User: The target is the protein component of ribonuclease P from Alphaproteobacteria: MAAPDPRVGRLKRRPEFLAVAGTRRKHVAPGLILQVRRHDERQRPAPGEPPIRLGLTASRKVGNAVVRNRARRRLREAARQILTAHAAPGHDFVLVARAATAERPWTELVGDLIAALKRLGLWRDVSKGDASRNEVNGGPNAVTSNGGTGNGSGGGEVGA

The starting design is a 63-residue minibinder: GEEEVEDMVKEFIRQYIKKNGPPDYGRLFRILLAEFAGYKDEVDDDEMLILILLFVSEVEAEQ

The predicted pose of the binder on its target:
């Protein structure tokens, strides 16, 4: 069995987001909405393609640009900690920010993501050997939790 | 302003789901772009997509 590939790709285009939403596999939590689409087995990843992809969105309804950037950064970091270690491979995920995302206590926000994965049947318990590098406890204790180090404005789809 | 338009979008989605049941997202997206075409300065296409992802989920959770 090959070692797990922790790479997380990105959803970038509207049809990709619509395809995930269209499965109607989702969980609504106080700090986020998680939507998921299983990859078609006929669409096996090309060599070098990531086993999971992530889209992040934050409506202007959630707040101004500062609030939205904070929400996106928090969702991205929670996803980085949790999906790389625990998400079932072969899926696209969308995280939708809610009004509470930017200010919800960190442990509760991470808990929302964990609960959503478990409710959707996508949580993978990690064996001892696989867990050593991706422990959940690296986030809120390591730095000022949302203090400006960050990649909150980068890479993903422009939401609003 | 924008907040009022966003509230109008959520109410439209609520009534749509009440009448038609769980929506096809692509179809709903096209319907909303047409219905709110006069408000593109407040809610452009990308924002409408995000509102649909948010509001359909929230409205259905109210059930």
């Amino acid at each position: 069995m090959a070692a797990p590939d922790p790479r997380v790709g990105r959803l970038k285009r509207r049809p990709e987001f619509l395809a995930v939403a269209g499965t109607r596999r989702k969980h609504v939590a106080p700090g986020l909405i998680l939507q998921v689409r299983r990859h078609d087995e006929r669409q096996r990843p090309a060599p070098g393609e990531p086993p999971i992809r992530l889209g992040l969105t934050a409506s202007r309804k959630v707040g101004n640009a500062v609030v939205r950037n904070r929400a996106r950064r928090r969702l991205r970091e929670a996803a980085r900690q949790i999906l790389t270690a625990h998400a079932a491979p072969g899926h696209d995920f969308v995280l939708v920010a809610r009004a509470a995302t930017a200010e919800r206590p960190w442990t509760e926000l991470v808990g929302d993501l964990i609960a959503a994965l478990k409710r959707l049947g996508l949580w993978r318990d990690v064996s001892k050997g696989d867990a050593s590098r991706n422990e959940v406890n690296g986030g809120p204790n390591a730095v000022t939790s949302n203090g400006g180090t960050g990649n909150g404005s980068g890479g993903g789809e422009v939401g609003a | 302003g924008e907040e009022e338009v966003e509230d109008m979008v959520k109410e439209f989605i609520r009534q749509y789901i009440k009448k038609n049941g769980p929506p096809d997202y692509g179809r709903l997206f096209r319907i909303l772009l047409a219905e709110f075409a006069g408000y593109k300065d407040e809610v452009d296409d990308d924002e409408m997509l995000i509102l649909i992802l948010l509001f359909v989920s929230e409205v259905e959770a109210e059930q």

Where do they meet?

Expert: The binder's third helix lies across target strands carrying Ile33, Thr57 and Val96, beside a helix bearing Phe17 and Leu18. The target's basic Arg14, Arg24, Lys26, Arg60, Lys61 and Arg98 surround this surface. All structures and binding outcomes here are computed, and none has been measured.

User: What does Glu6Gln/Phe29Ile do to binding?

Expert: It greatly strengthens predicted binding and becomes the running best. In the binder's first helix, Gln6 drops a negative charge but stays against target Lys61, which binder Leu54 now also reaches. In the second helix, position 29 switches from target Arg14 to Leu18. Neither replacement can be credited alone.

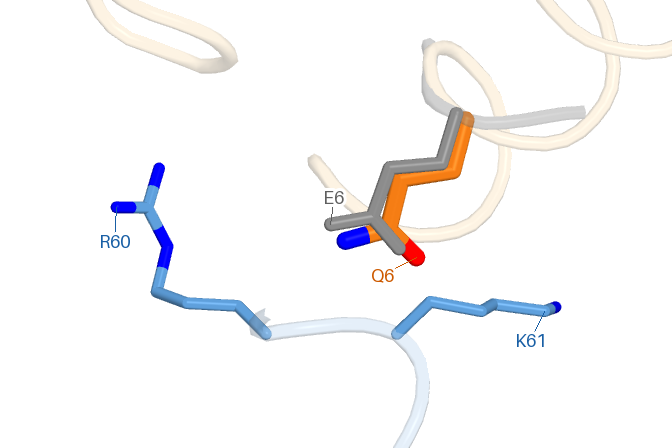
Glu6Gln is shown near target Arg60 and Lys61, with the old side chain gray, the new one orange and target residues blue. The close-ups each come from a single predicted structure, whose polar contacts are dashed; only those that persist from model to model count as bonds in the text.

User: What does Glu47Asp/Leu49Met do to affinity?

Expert: It sharply lowers predicted affinity. In the third helix, Glu47 hydrogen-bonds to target Ser59 and the Arg60 backbone and pairs with Arg60's charge, while Leu49 rests against target Arg14 and Leu18. A shorter acid and a more flexible hydrophobic side chain might loosen both attachments, but the mutant cannot be placed reliably.

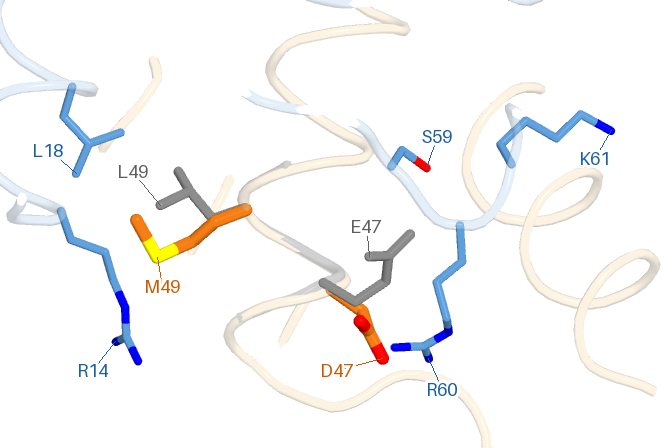
Glu47Asp/Leu49Met is overlaid on the earlier pose, near target Arg14, Leu18, Ser59 and Arg60.

User: Does Glu42Leu/Leu49Phe show enhanced affinity over the running best?

Expert: Yes, predicted affinity is enhanced, and both replacements carry forward. Phe49 keeps target Arg14 and Leu18 and adds Phe17, suggesting that the ring fills this patch better. Loop position 42 retains its backbone hydrogen bond to target Arg60. Binder Pro22 gains target Arg24, and binder Leu51 meets target Ser59 as Glu47 loses its hydrogen bond there. The benefit belongs to the pair.

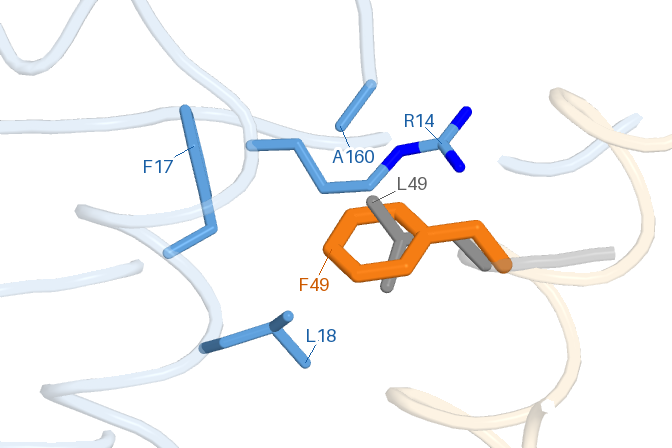
Leu49Phe is shown with target Arg14, Phe17 and Leu18.

User: How does Gln6Arg/Asp7Leu affect binding?

Expert: It greatly weakens modelled binding. Arg6 still lies against target Lys61, but Leu7 gives up aspartate's salt bridge to that lysine and finds no stable partner. Adding positive charge while removing an acid probably suits this basic patch poorly.

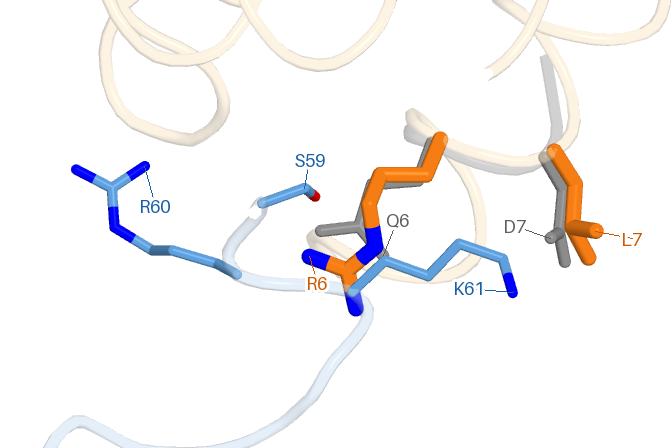
Gln6Arg/Asp7Leu is shown with target Ser59, Arg60 and Lys61.

User: What does Ile29Phe/Ile50Asp do to affinity?

Expert: It raises predicted affinity, giving a new running best. Binder position 29 returns to phenylalanine and moves from target Leu18 back to Arg14. In the third helix, Asp50 touches target Ser59 as isoleucine does, and Leu54 gains target Arg98. An acid may suit the basic surroundings, although Asp50 shows no salt bridge and its effect is not isolated.

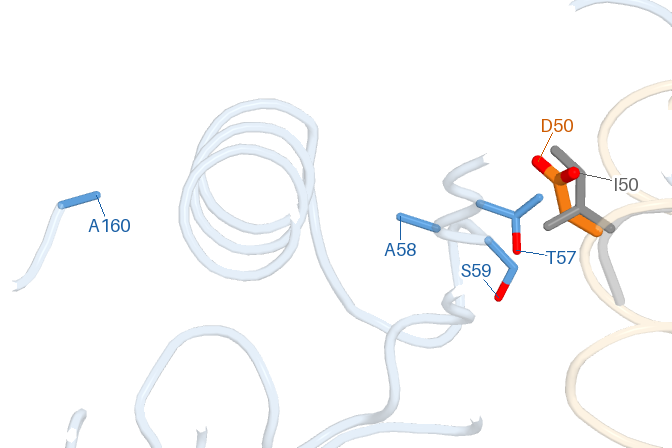
Ile50Asp is shown with target Thr57, Ala58 and Ser59.

User: Does Pro22Gln/Leu53Val improve on the running best's affinity?

Expert: No, computed affinity is diminished. Loop position 22 stays against target Arg24, while position 53 in the third helix trades target Thr57 for Val96. Valine is shorter and less favorable in helices than leucine, and losing proline may relax the loop, so either could contribute.

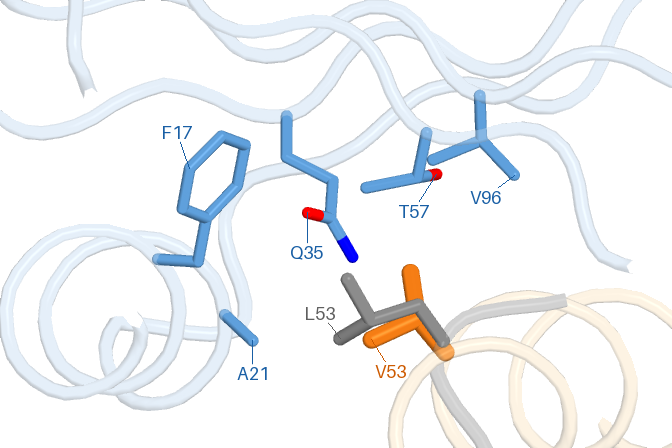
Leu53Val is shown with target Phe17, Thr57 and Val96.

User: What does Lys10Tyr/Glu47Asp do to binding?

Expert: Nothing notable; predicted binding holds steady, and the running best stays. Position 10 in the first helix has no lasting target contact either way. Asp47 keeps the hydrogen bond to target Arg60's backbone but loses the salt bridge and the contact with target Ser59. This tolerance suggests that Asp47 alone may not explain the Glu47Asp/Leu49Met result, though the surrounding sequence differs.

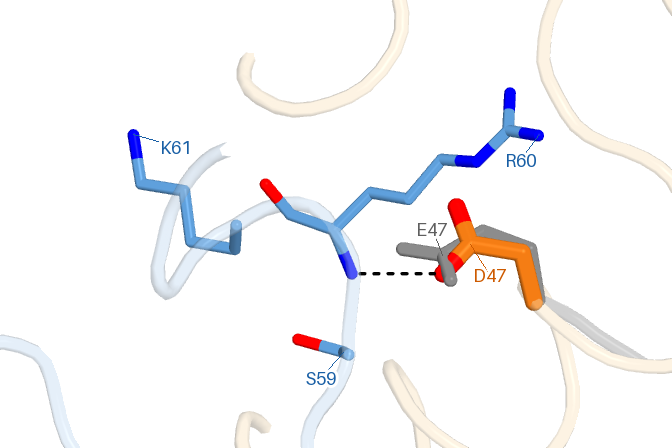
Glu47Asp is shown with target Ser59, Arg60 and Lys61.

User: How does Phe49Tyr/Leu53Ile change affinity?

Expert: It lowers predicted affinity substantially. Binder Tyr49 keeps target Arg14 and Leu18 but loses Phe17, and binder Ile53 leaves target Thr57 for Leu18 and Val96. The added hydroxyl may be awkward in a nonpolar patch, and branching near the backbone at 53 may alter how the helix sits.

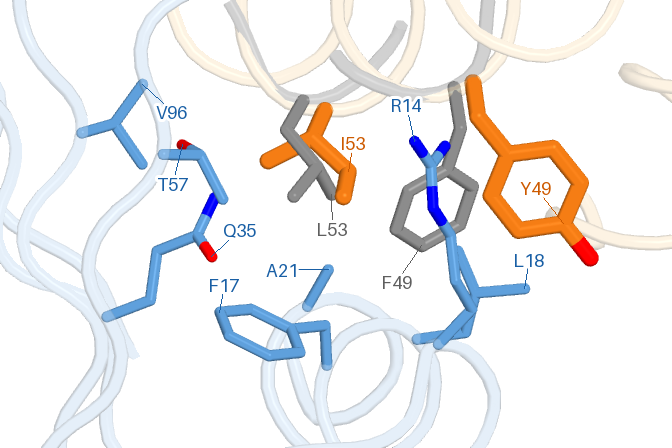
Phe49Tyr/Leu53Ile is shown with target Arg14, Phe17, Leu18, Thr57 and Val96.

User: Does Phe29Val/Leu54Phe bind more tightly than the running best?

Expert: No, its modelled affinity is greatly diminished. Binder Val29 loses target Arg14 and only grazes Leu18. In the third helix, Phe54 keeps target Lys61, Val96 and Arg98 and adds Ile33, yet binder Pro23 loses its backbone hydrogen bond to target Arg24. Less bulk at 29 or more at 54 may shift the binder unfavorably.

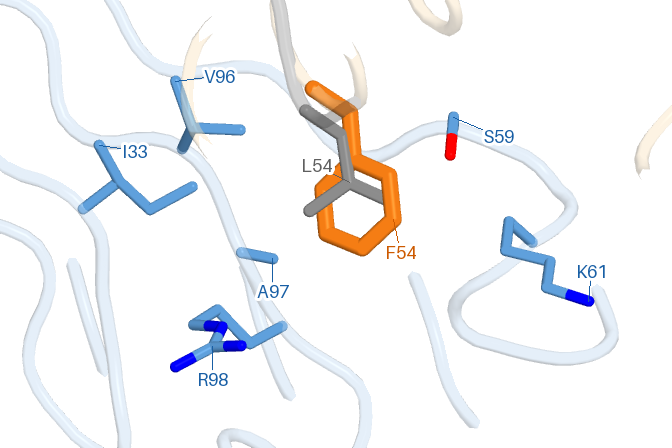
Leu54Phe is shown with target Ile33, Lys61, Val96 and Arg98.

User: What does Tyr25Met/Glu58Trp do to binding?

Expert: It is predicted to weaken binding severely. Met25 in the second helix keeps target Ala21 and adds Leu18. In the third, Trp58 only brushes target Arg98, where glutamate forms a salt bridge. Binder Glu47 also loses its bridge to target Arg60, so lost charge pairing is a plausible cause.

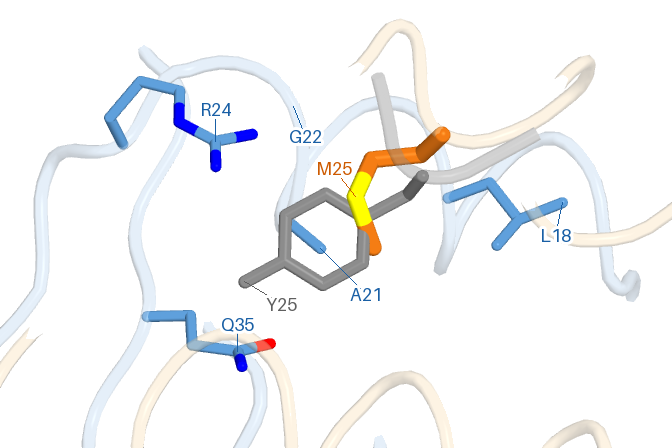
Tyr25Met is shown with target Leu18, Ala21 and Gly22.

User: What does Tyr25Asp/Glu60Gln do to affinity?

Expert: It lowers computed affinity steeply. Binder Asp25 loses tyrosine's contact with target Ala21. Near the binder's end, Gln60 offers a hydrogen bond to target Lys26 in place of salt bridges to Arg24 and Lys26. Both the missing ring and the missing charge at 60 could loosen this edge.

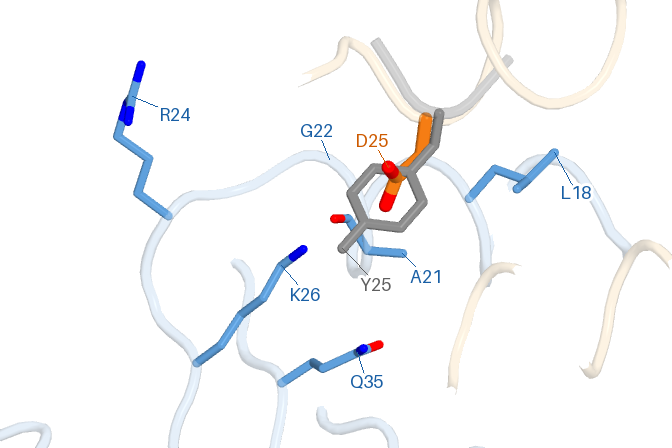
Tyr25Asp is shown with target Ala21, Arg24 and Lys26.

User: Does Pro22Ser/Ser57Ala show enhanced affinity over the running best?

Expert: No, predicted affinity is comparable, and neither replacement is kept. Binder Ser22 still meets target Arg24, and Ala57 in the third helix preserves contact with target Lys26 and Ile33. Both the proline ring and the hydroxyl at 57 appear dispensable here.

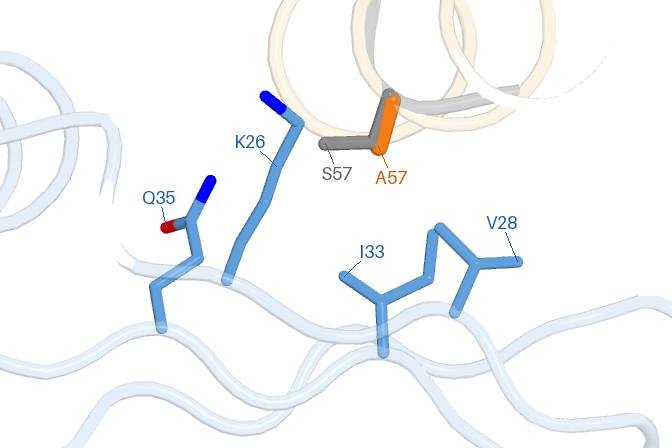
Ser57Ala is shown with target Lys26, Val28, Ile33 and Gln35.

User: How does Leu53Asn/Phe55Trp affect binding?

Expert: It greatly weakens predicted binding. Binder Asn53 exchanges packing against target Thr57 for a hydrogen bond to Gln35. Nearby Trp55 stays against target Lys61, but binder Leu54 loses that lysine. The new bond may not repay the cost of burying a polar amide, or the larger ring may disturb its neighbors.

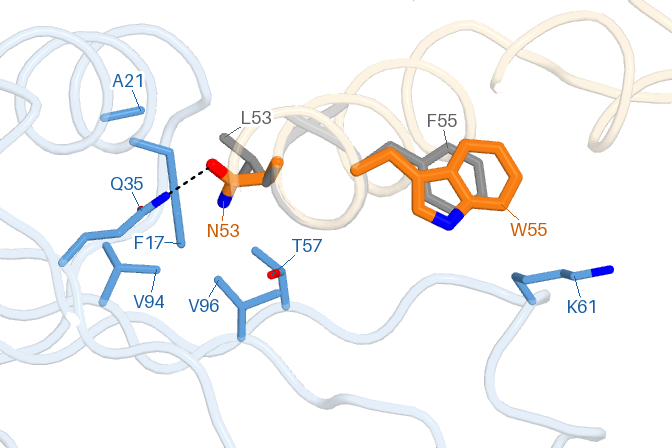
Leu53Asn/Phe55Trp is shown with target Gln35, Thr57 and Lys61.

User: What does Pro22Trp/Glu58Met do to affinity?

Expert: It lowers expected affinity. Binder Trp22 still touches target Arg24, although neighboring Pro23 loses its backbone hydrogen bond there. Binder Met58 merely skims target Ile33 and Arg98, without glutamate's salt bridge. As with Trp58, this points to a useful charge, but neither mutant isolates it.

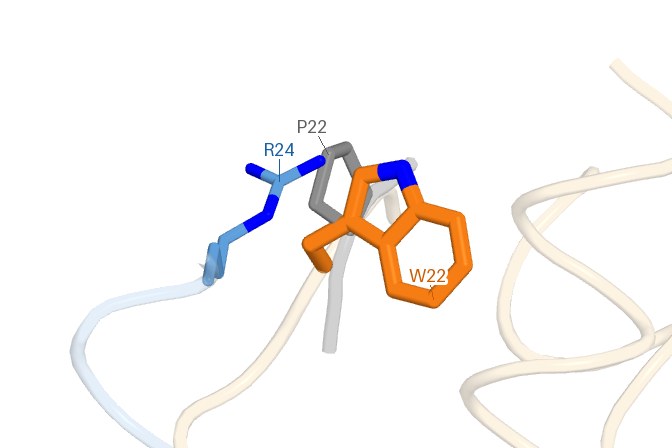
Pro22Trp is shown with target Arg24.

User: Does Phe49Asp/Leu53Tyr have higher affinity than the running best?

Expert: No, predicted affinity is far lower. No trustworthy arrangement emerges, so the new contacts are unknown. Aspartate would put a charge where binder Phe49 covers target Arg14, Phe17 and Leu18, and tyrosine might crowd the space that binder Leu53 occupies beside target Thr57.

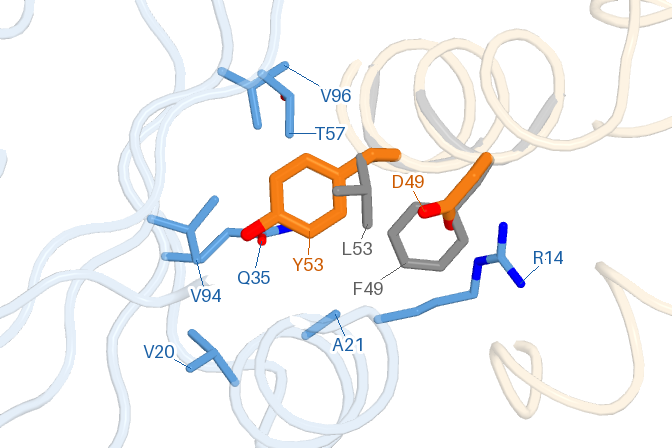
Phe49Asp/Leu53Tyr is overlaid on the earlier pose, near target Arg14, Gln35, Thr57 and Val96.

User: What does Asp45Leu/Phe49Trp do to binding?

Expert: It sharply weakens modelled binding. Early in the third helix, Leu45 loses aspartate's faint contact with target Arg14. Binder Trp49 keeps target Arg14 and Leu18 but, like tyrosine, misses Phe17. The larger ring may fit poorly, and removing an acid near arginine may add to the cost.

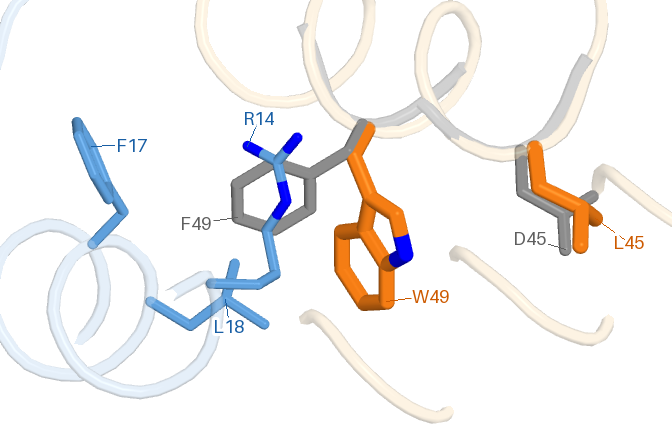
Asp45Leu/Phe49Trp is shown with target Arg14, Phe17 and Leu18.

User: How does Asp7Asn/Leu42Ile change affinity?

Expert: Not meaningfully; predicted affinity holds steady, and the running best is unchanged. Binder Ile42 keeps the backbone hydrogen bond to target Arg60, which needs no particular side chain. Binder Asn7 trades the salt bridge with target Lys61 for a light touch. That bridge thus seems expendable, suggesting that Gln6Arg/Asp7Leu suffers more from the arginine or leucine it introduces.

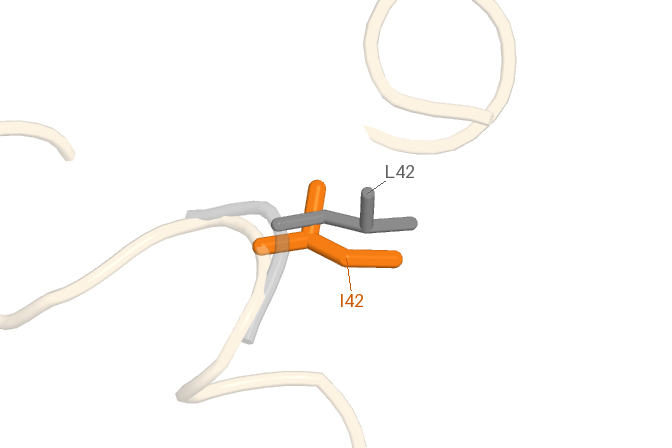
Leu42Ile is shown, with no target residue near enough to draw.

User: Which design ranks best overall, and what does this target want from a binder?

Expert: The best is Glu6Gln/Glu42Leu/Leu49Phe/Ile50Asp, predicted to bind far better than the start: GEEEVQDMVKEFIRQYIKKNGPPDYGRLFRILLAEFAGYKDLVDDDEMFDLILLFVSEVEAEQ

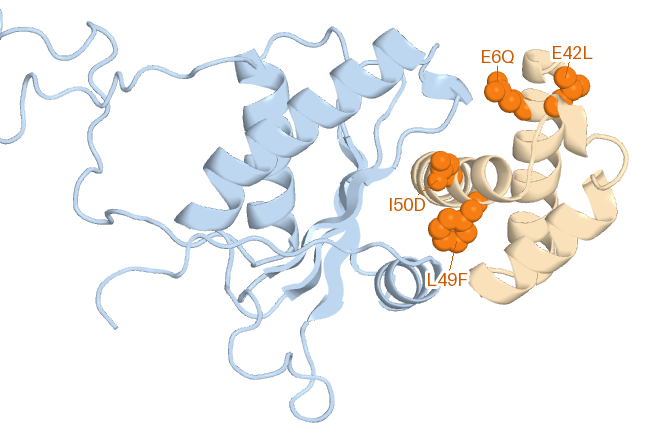
The final complex has the target in pale blue and the binder in pale orange, with side chains that differ from the start as orange spheres.

The predictions favor a third helix with a closely fitted hydrophobic face. It places Phe49 against target Arg14, Phe17 and Leu18, Leu53 against target Thr57, Leu54 against target Lys61, Val96 and Arg98, and Phe55 against target Lys61. A small serine or alanine suits binder position 57. From the second helix, aromatic Tyr25 and Phe29 cover target Ala21 and Arg14, though isoleucine at 29 also appears in an improved mutant.

Around that face, they favor acids opposite the target's basic residues: binder Glu2 and Glu47 with target Arg60, Asp46 with target Arg14, Glu58 with target Arg98, and Glu60 with target Arg24 and Lys26. Polar Gln6 and Asp50 fit beside target Lys61 and Ser59, while the binder backbone at 23 and 42 holds target Arg24 and Arg60. Conservative replacements at binder positions 7, 42 and 47 can be tolerated.

They disfavor binders with tyrosine, tryptophan or aspartate at 49, any tested substitute for Leu53, extra bulk at 54 or 55, no ring at 25, no acid at 58 or 60, or Arg6 with Leu7. Because the replacements come in pairs, these preferences for single positions remain inferences.